Engineer: The target is a bacterial Fe(2+)-trafficking protein: MSFTCKRCGQNEGQFEKTPYPGPYGSTILENTCQSCWNEWFDASLIMLNEYRMNLLDPRHAELYDRQMLAFLGLSESEEDDPNLILKPPENPPH

The starting design is an 86-residue minibinder: SKKERKELTQKMFKLLYLFKMQVTEGNLSKRTKRRGMRYYRRMERELRREVRRLMKEGRSAKEIDAVLEKAYKELEDMHDELVANN

Predicted starting complex, target first:
Amino acid sequence: MSFTCKRCGQNEGQFEKTPYPGPYGSTILENTCQSCWNEWFDASLIMLNEYRMNLLDPRHAELYDRQMLAFLGLSESEEDDPNLILKPPENPPH
Amino acid sequence: SKKERKELTQKMFKLLYLFKMQVTEGNLSKRTKRRGMRYYRRMERELRREVRRLMKEGRSAKEIDAVLEKAYKELEDMHDELVANN
Repeated sequence: MSFTCKRCGQNEGQFEKTPYPGPYGSTILENTCQSCWNEWFDASLIMLNEYRMNLLDPRHAELYDRQMLAFLGLSESEEDDPNLILKPPENPPH
Repeated sequence: SKKERKELTQKMFKLLYLFKMQVTEGNLSKRTKRRGMRYYRRMERELRREVRRLMKEGRSAKEIDAVLEKAYKELEDMHDELVANN
């Protein structure tokens, strides 16, 4: 089996069933170990609480996916977004 | 098409997961979390049944997506109610 976690590089801890059902479910299953997912989950809870995100708002749900992909090393063309992990989406104040 | 059906099913599962996460991990009392989870289980069952029915009937992807968007709004409204009555 050729499991390698895209974030930490380890070969252990692959999920048997995706922890995130949906469009990225198989991507997470194939590329993210349980440890890295748990780190994302904990970080996402802090993000939710600090920024009062409502994941039932489609815009926030899309941000959740983008933040998740960047955090887990699965985002290929968004390497230069330094605010993805710790901030909600925001436009300039003006 | 088979690809569209897969995409809609995945959208449905993401919606249900995010609602469950918001209810279980949000800043709600234990009693309010129980109410939210009871609603979640009912909505999950009903939404999965309705989407499956529409797919079996050959309804368009647009029609099925409209059902999911309506479910999104209903879940958002229910979450707002849970927060307000927390």

What does the site look like?

Analyst: The target's helices contribute Trp37, Phe41, Leu45, Leu48, Asn49, Pro58, Ala61, Tyr64 and Asp65. Its loops add two stretches, Pro19 to Pro23 and Met53 to Asp57. Every structure and outcome here is computed rather than measured, with each effect reflecting how a model rates the predicted interface.

Engineer: We'll call the best design so far the baseline. What does Met21Leu, in the binder's first helix, do?

Analyst: Predicted binding is far stronger, and this becomes the baseline. The starting design has no reliable placement, whereas Leu21 now sits against the target's Phe41, Leu55 and Tyr64. Leucine, branched and less flexible than methionine, may fit this hydrophobic patch more neatly.

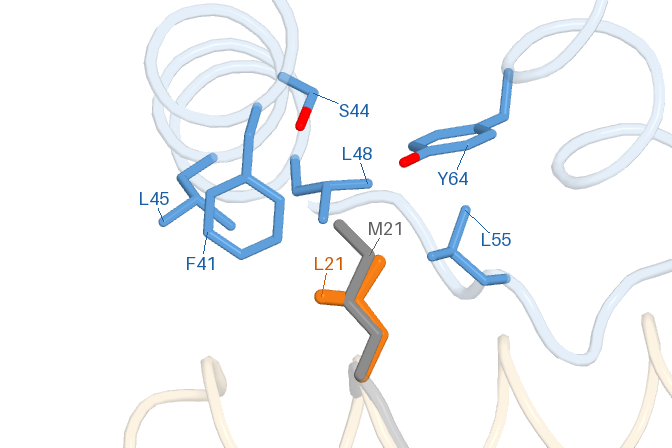
Met21Leu, with the old side chain gray, the new one orange and target residues, including Phe41, Leu55 and Tyr64, blue. In every panel, a dashed line is a polar contact in that particular model; the description keeps to bonds found in a majority of the models.

Engineer: And Glu25Phe, a turn further along?

Analyst: It scores about level with the baseline, so Glu25 stays. Both side chains lie against the target's Phe41 and Leu45, and an aromatic ring brings no evident advantage.

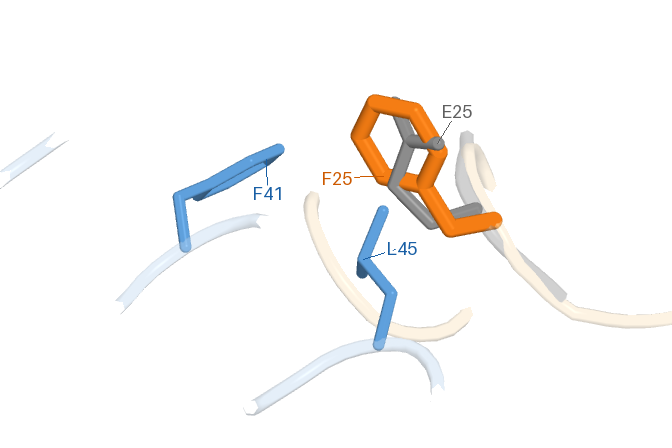
Glu25Phe beside target Phe41 and Leu45.

Engineer: What about Tyr17Met, on the same helix?

Analyst: It scores far below the baseline. Tyr17 rests on the target's Tyr20 and Pro21, and with methionine the model cannot place the binder confidently. Aromatic rings stack well on proline, which a flexible chain may fail to mimic.

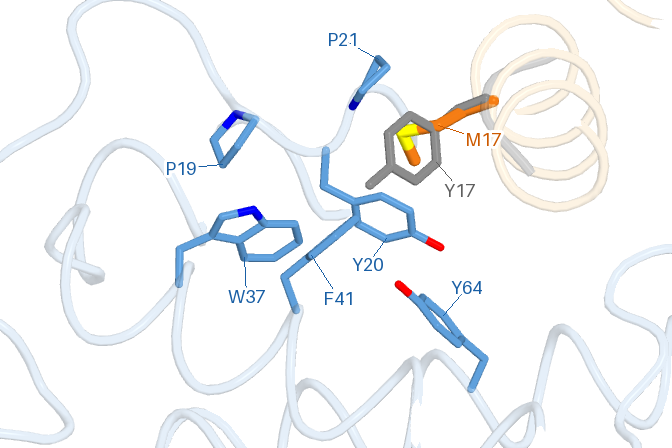
Tyr17Met overlaid on the baseline pose, near target Tyr20 and Pro21.

Engineer: How does Leu21Gln fare?

Analyst: The design is much less likely to bind, by the model, and its placement becomes uncertain. A polar amide probably suits the target's Phe41, Leu55 and Tyr64 poorly, since burying it costs hydrogen bonds to water.

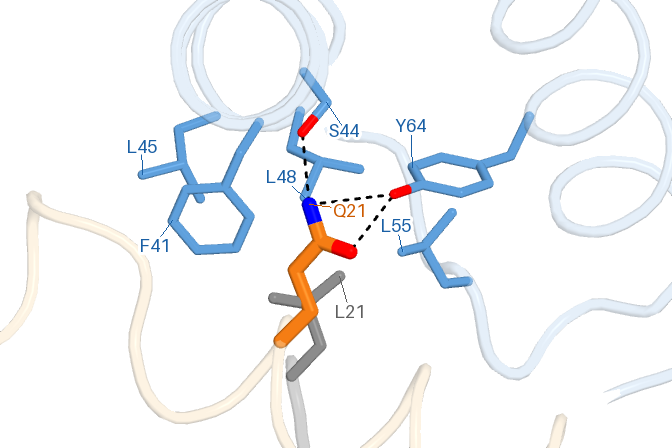
Leu21Gln among target Phe41, Leu55 and Tyr64.

Engineer: What happens with Tyr17Leu?

Analyst: That swap is computed to be strongly unfavorable. As with methionine, no dependable pose remains, suggesting that the target's Tyr20 and Pro21 need more than hydrophobicity, perhaps tyrosine's flat ring.

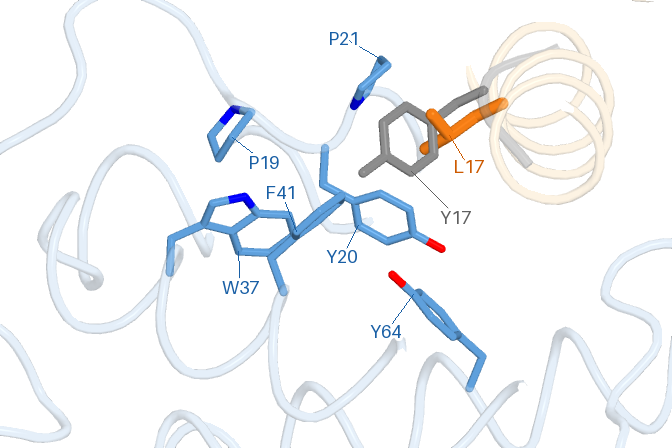
Tyr17Leu overlaid on the baseline pose, near target Tyr20 and Pro21.

Engineer: And the round with Lys14Ala?

Analyst: Predicted binding is far weaker. Lys14 leans on the target's Pro23 and forms a salt bridge with its Asp65. Alanine leaves the binder without a clear position, though it removes reach and charge together, so either could matter.

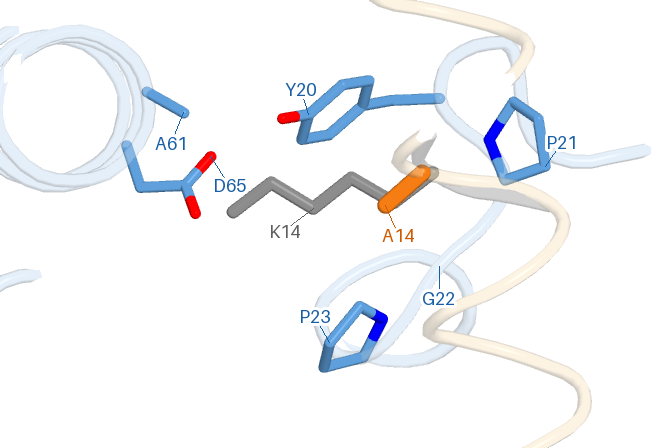
Lys14Ala overlaid on the baseline pose, near target Pro23 and Asp65.

Engineer: What does Gln22Gly do?

Analyst: It scores far below the baseline. Gln22 hydrogen-bonds to the target's backbone at Met53 and Leu55, and with glycine the docking is uncertain. Glycine has no side chain to make those bonds and may also loosen the helix.

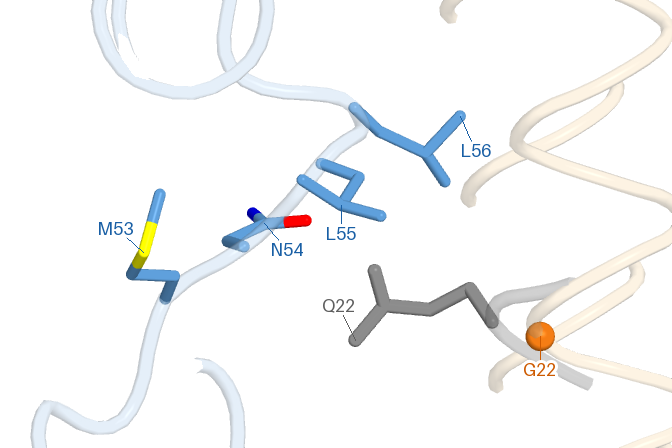
Gln22Gly beside target Met53 through Leu56.

Engineer: How about Gln10Phe, earlier in that helix?

Analyst: By the model, binding is much less likely. Gln10 lies against the target's Gly22 and Pro23, while the variant has no trustworthy pose. A rigid ring may be too bulky beside that loop.

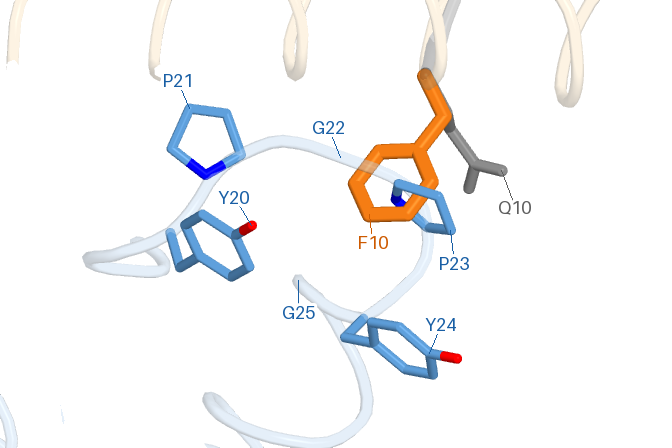
Gln10Phe overlaid on the baseline pose, near target Gly22 and Pro23.

Engineer: And Phe13Ile?

Analyst: It is computed to be unfavorable. Phe13 only grazes the target's Pro21 and Gly22, and isoleucine sits more firmly on Pro21. Elsewhere, though, binder Leu18 loses target Tyr64, binder Gln22 loses its bond to target Met53, and binder Tyr72 leaves target Pro58. Those losses may outweigh the local gain.

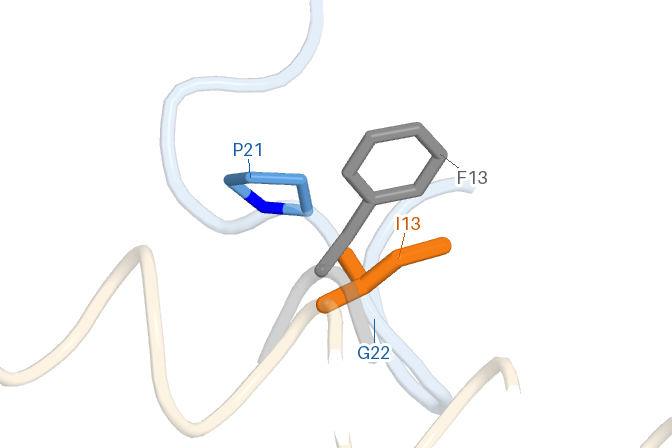
Phe13Ile beside target Pro21 and Gly22.

Engineer: What comes of Gln22Arg?

Analyst: Predicted binding is much weaker, with no convincing placement. Arginine can donate hydrogen bonds, but it is probably too long to meet the target's Met53 and Leu55 backbone as glutamine does.

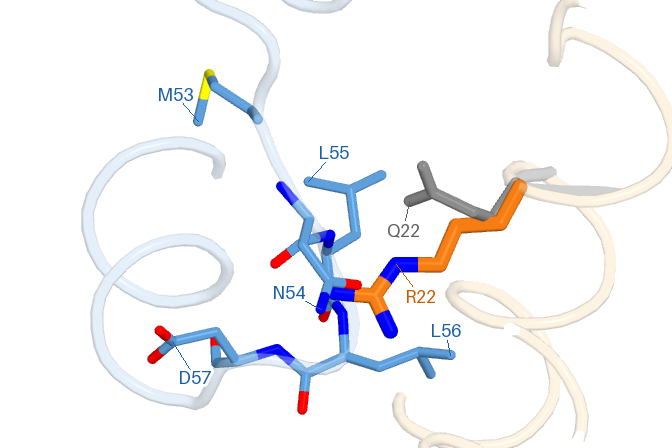
Gln22Arg overlaid on the baseline pose, near target Met53 through Asp57.

Engineer: How does Leu21Phe compare?

Analyst: It scores far below the baseline, and the model cannot settle on a pose. The space by the target's Phe41, Leu55 and Tyr64 seems to select for shape, since methionine and phenylalanine are both hydrophobic and both trail leucine.

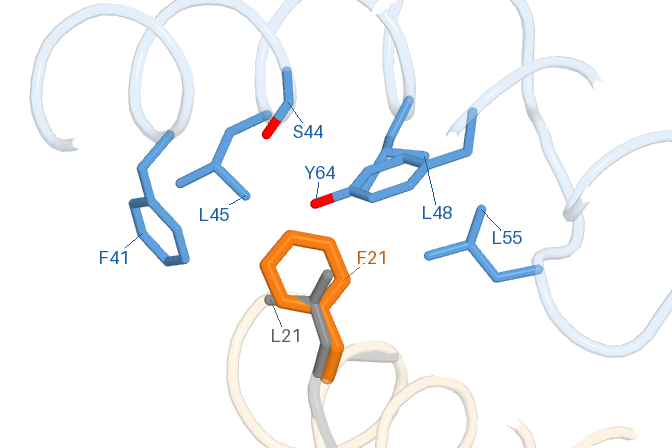
Leu21Phe overlaid on the baseline pose, among target Phe41, Leu55 and Tyr64.

Engineer: What about Phe13Glu?

Analyst: The swap is computed to be favorable and joins Leu21 in the baseline. Glutamate rests on the target's Pro21, which phenylalanine only brushes, while binder Leu18 loses target Tyr64. Isoleucine shows both changes too, so they don't explain the gain. A polar residue may simply suit a partly exposed position.

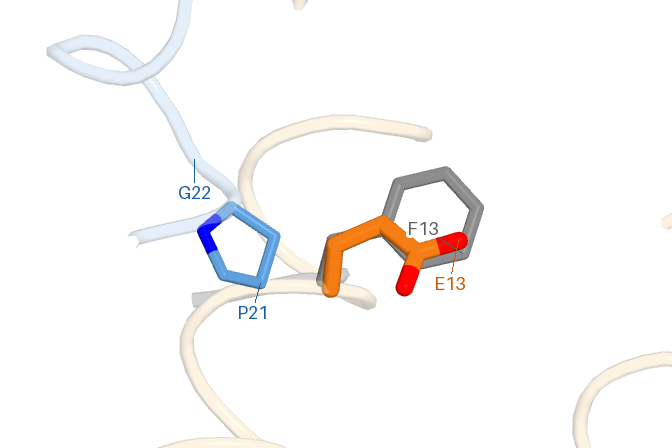
Phe13Glu beside target Pro21 and Gly22.

Engineer: In the binder's third helix, what does Tyr72Val do?

Analyst: Predicted binding is essentially unchanged, so the baseline keeps Tyr72. Tyrosine hydrogen-bonds to the target's Leu56 backbone and contacts its Leu56 and Pro58, whereas valine hardly reaches Leu56. New contacts may compensate: binder Leu18 regains target Tyr64, and binder Leu75 meets target Leu56.

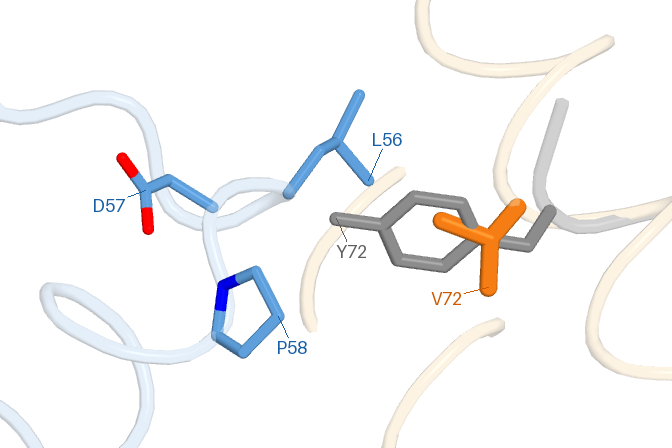
Tyr72Val beside target Leu56, Asp57 and Pro58.

Engineer: And Gln22Tyr?

Analyst: The model makes this design far less likely to bind. Tyrosine merely skims the target's Met53, giving up both of glutamine's bonds to the backbone. Target Leu56 also loses its hydrogen bond from binder Tyr72 and its contact with binder His79. The binder's Leu18, Asn27 and Leu75 gain contacts, apparently too little to make up for that.

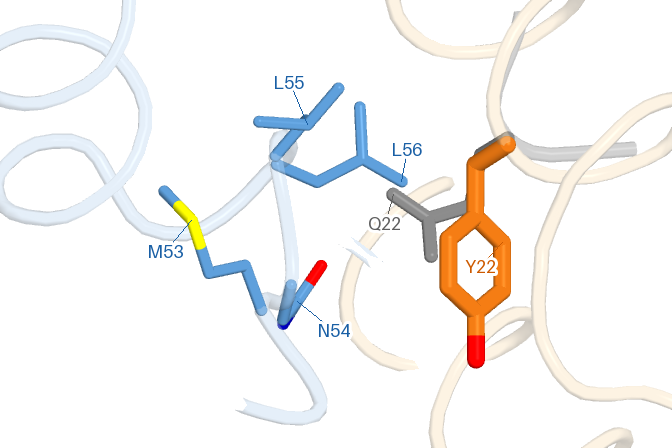
Gln22Tyr beside target Met53 through Leu56.

Engineer: How does Gln22Gly fare now that the baseline carries Glu13?

Analyst: It scores below this baseline too, though less severely. The binder keeps a pose, but glycine makes no lasting contact, and binder His79 leaves target Leu56. The binder's Leu15 and Leu75 pick up that leucine, and its Asn27 gains a backbone hydrogen bond with target Asn49. These seem not to replace glutamine's bonds.

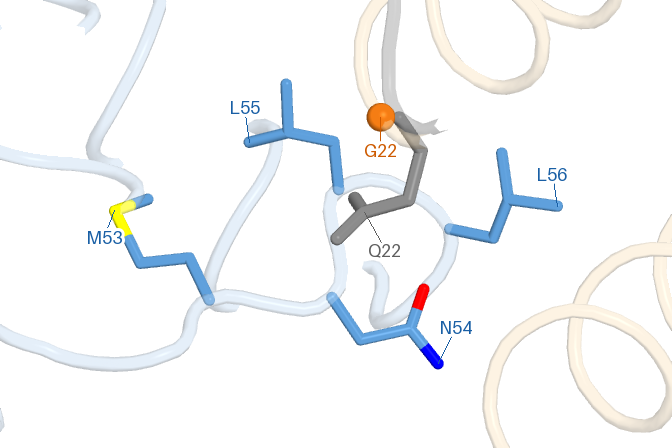
Gln22Gly near target Met53, Asn54, Leu55 and Leu56.

Engineer: What happens with Tyr72Arg?

Analyst: Predicted binding is far stronger, and the swap is carried forward. Arginine makes the same contacts as tyrosine, bonding to the target's Leu56 backbone and lying against its Leu56 and Pro58. Elsewhere, binder Leu15 gains target Leu56, and binder Gln22 gains a hydrogen bond to target Asn54 and packing against target Leu55. Binder Glu13 leaves target Pro21, and binder Leu21 leaves target Leu55 and Tyr64. A positive charge near the target's Asp57 may help, but the contacts don't establish a cause.

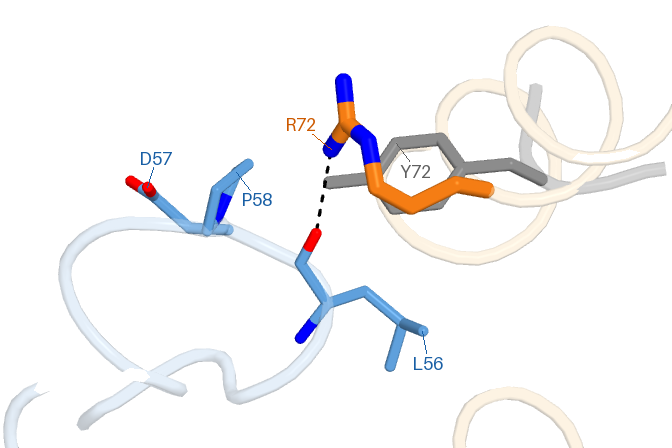
Tyr72Arg beside target Leu56, Asp57 and Pro58.

Engineer: Which design ranks highest overall?

Analyst: The one carrying Met21Leu, Phe13Glu and Tyr72Arg, which scores far above the start and has a confidently predicted interface: SKKERKELTQKMEKLLYLFKLQVTEGNLSKRTKRRGMRYYRRMERELRREVRRLMKEGRSAKEIDAVLEKARKELEDMHDELVANN

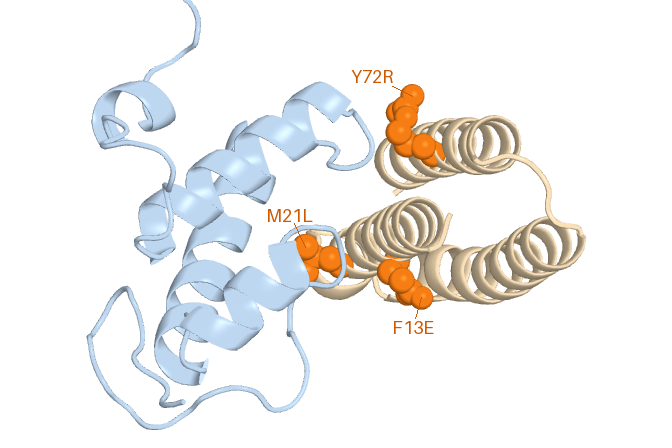
The final complex, target pale blue and binder pale orange, with binder Glu13, Leu21 and Arg72 as orange spheres.

Engineer: So what does this target want from a binder?

Analyst: The predictions favor a first helix that spans both target loops. At the proline-rich loop, they favor glutamine over phenylalanine at binder position 10, a lysine at 14 that also reaches target Asp65, and tyrosine at 17. Glutamate does better at 13 than either hydrophobic residue. Further along, position 21 suits leucine against target Phe41, and 22 suits glutamine, whose amide bonds to target Asn54 and the Leu55 backbone.

On the third helix, they favor arginine at 72. It surrounds target Leu56 together with the binder's Leu15, Phe19, Leu75 and Glu76, while binder His79 and Asp80 meet target Asn54. Those supporting positions are untested, including Glu76, which sits close to the like-charged target Asp57.

The predictions argue against aliphatic replacements at binder position 17, trimming Lys14 to alanine, a polar, bulkier or more flexible residue at 21, and removing or enlarging the side chain at 22. An aromatic ring at 25 brings no computed benefit.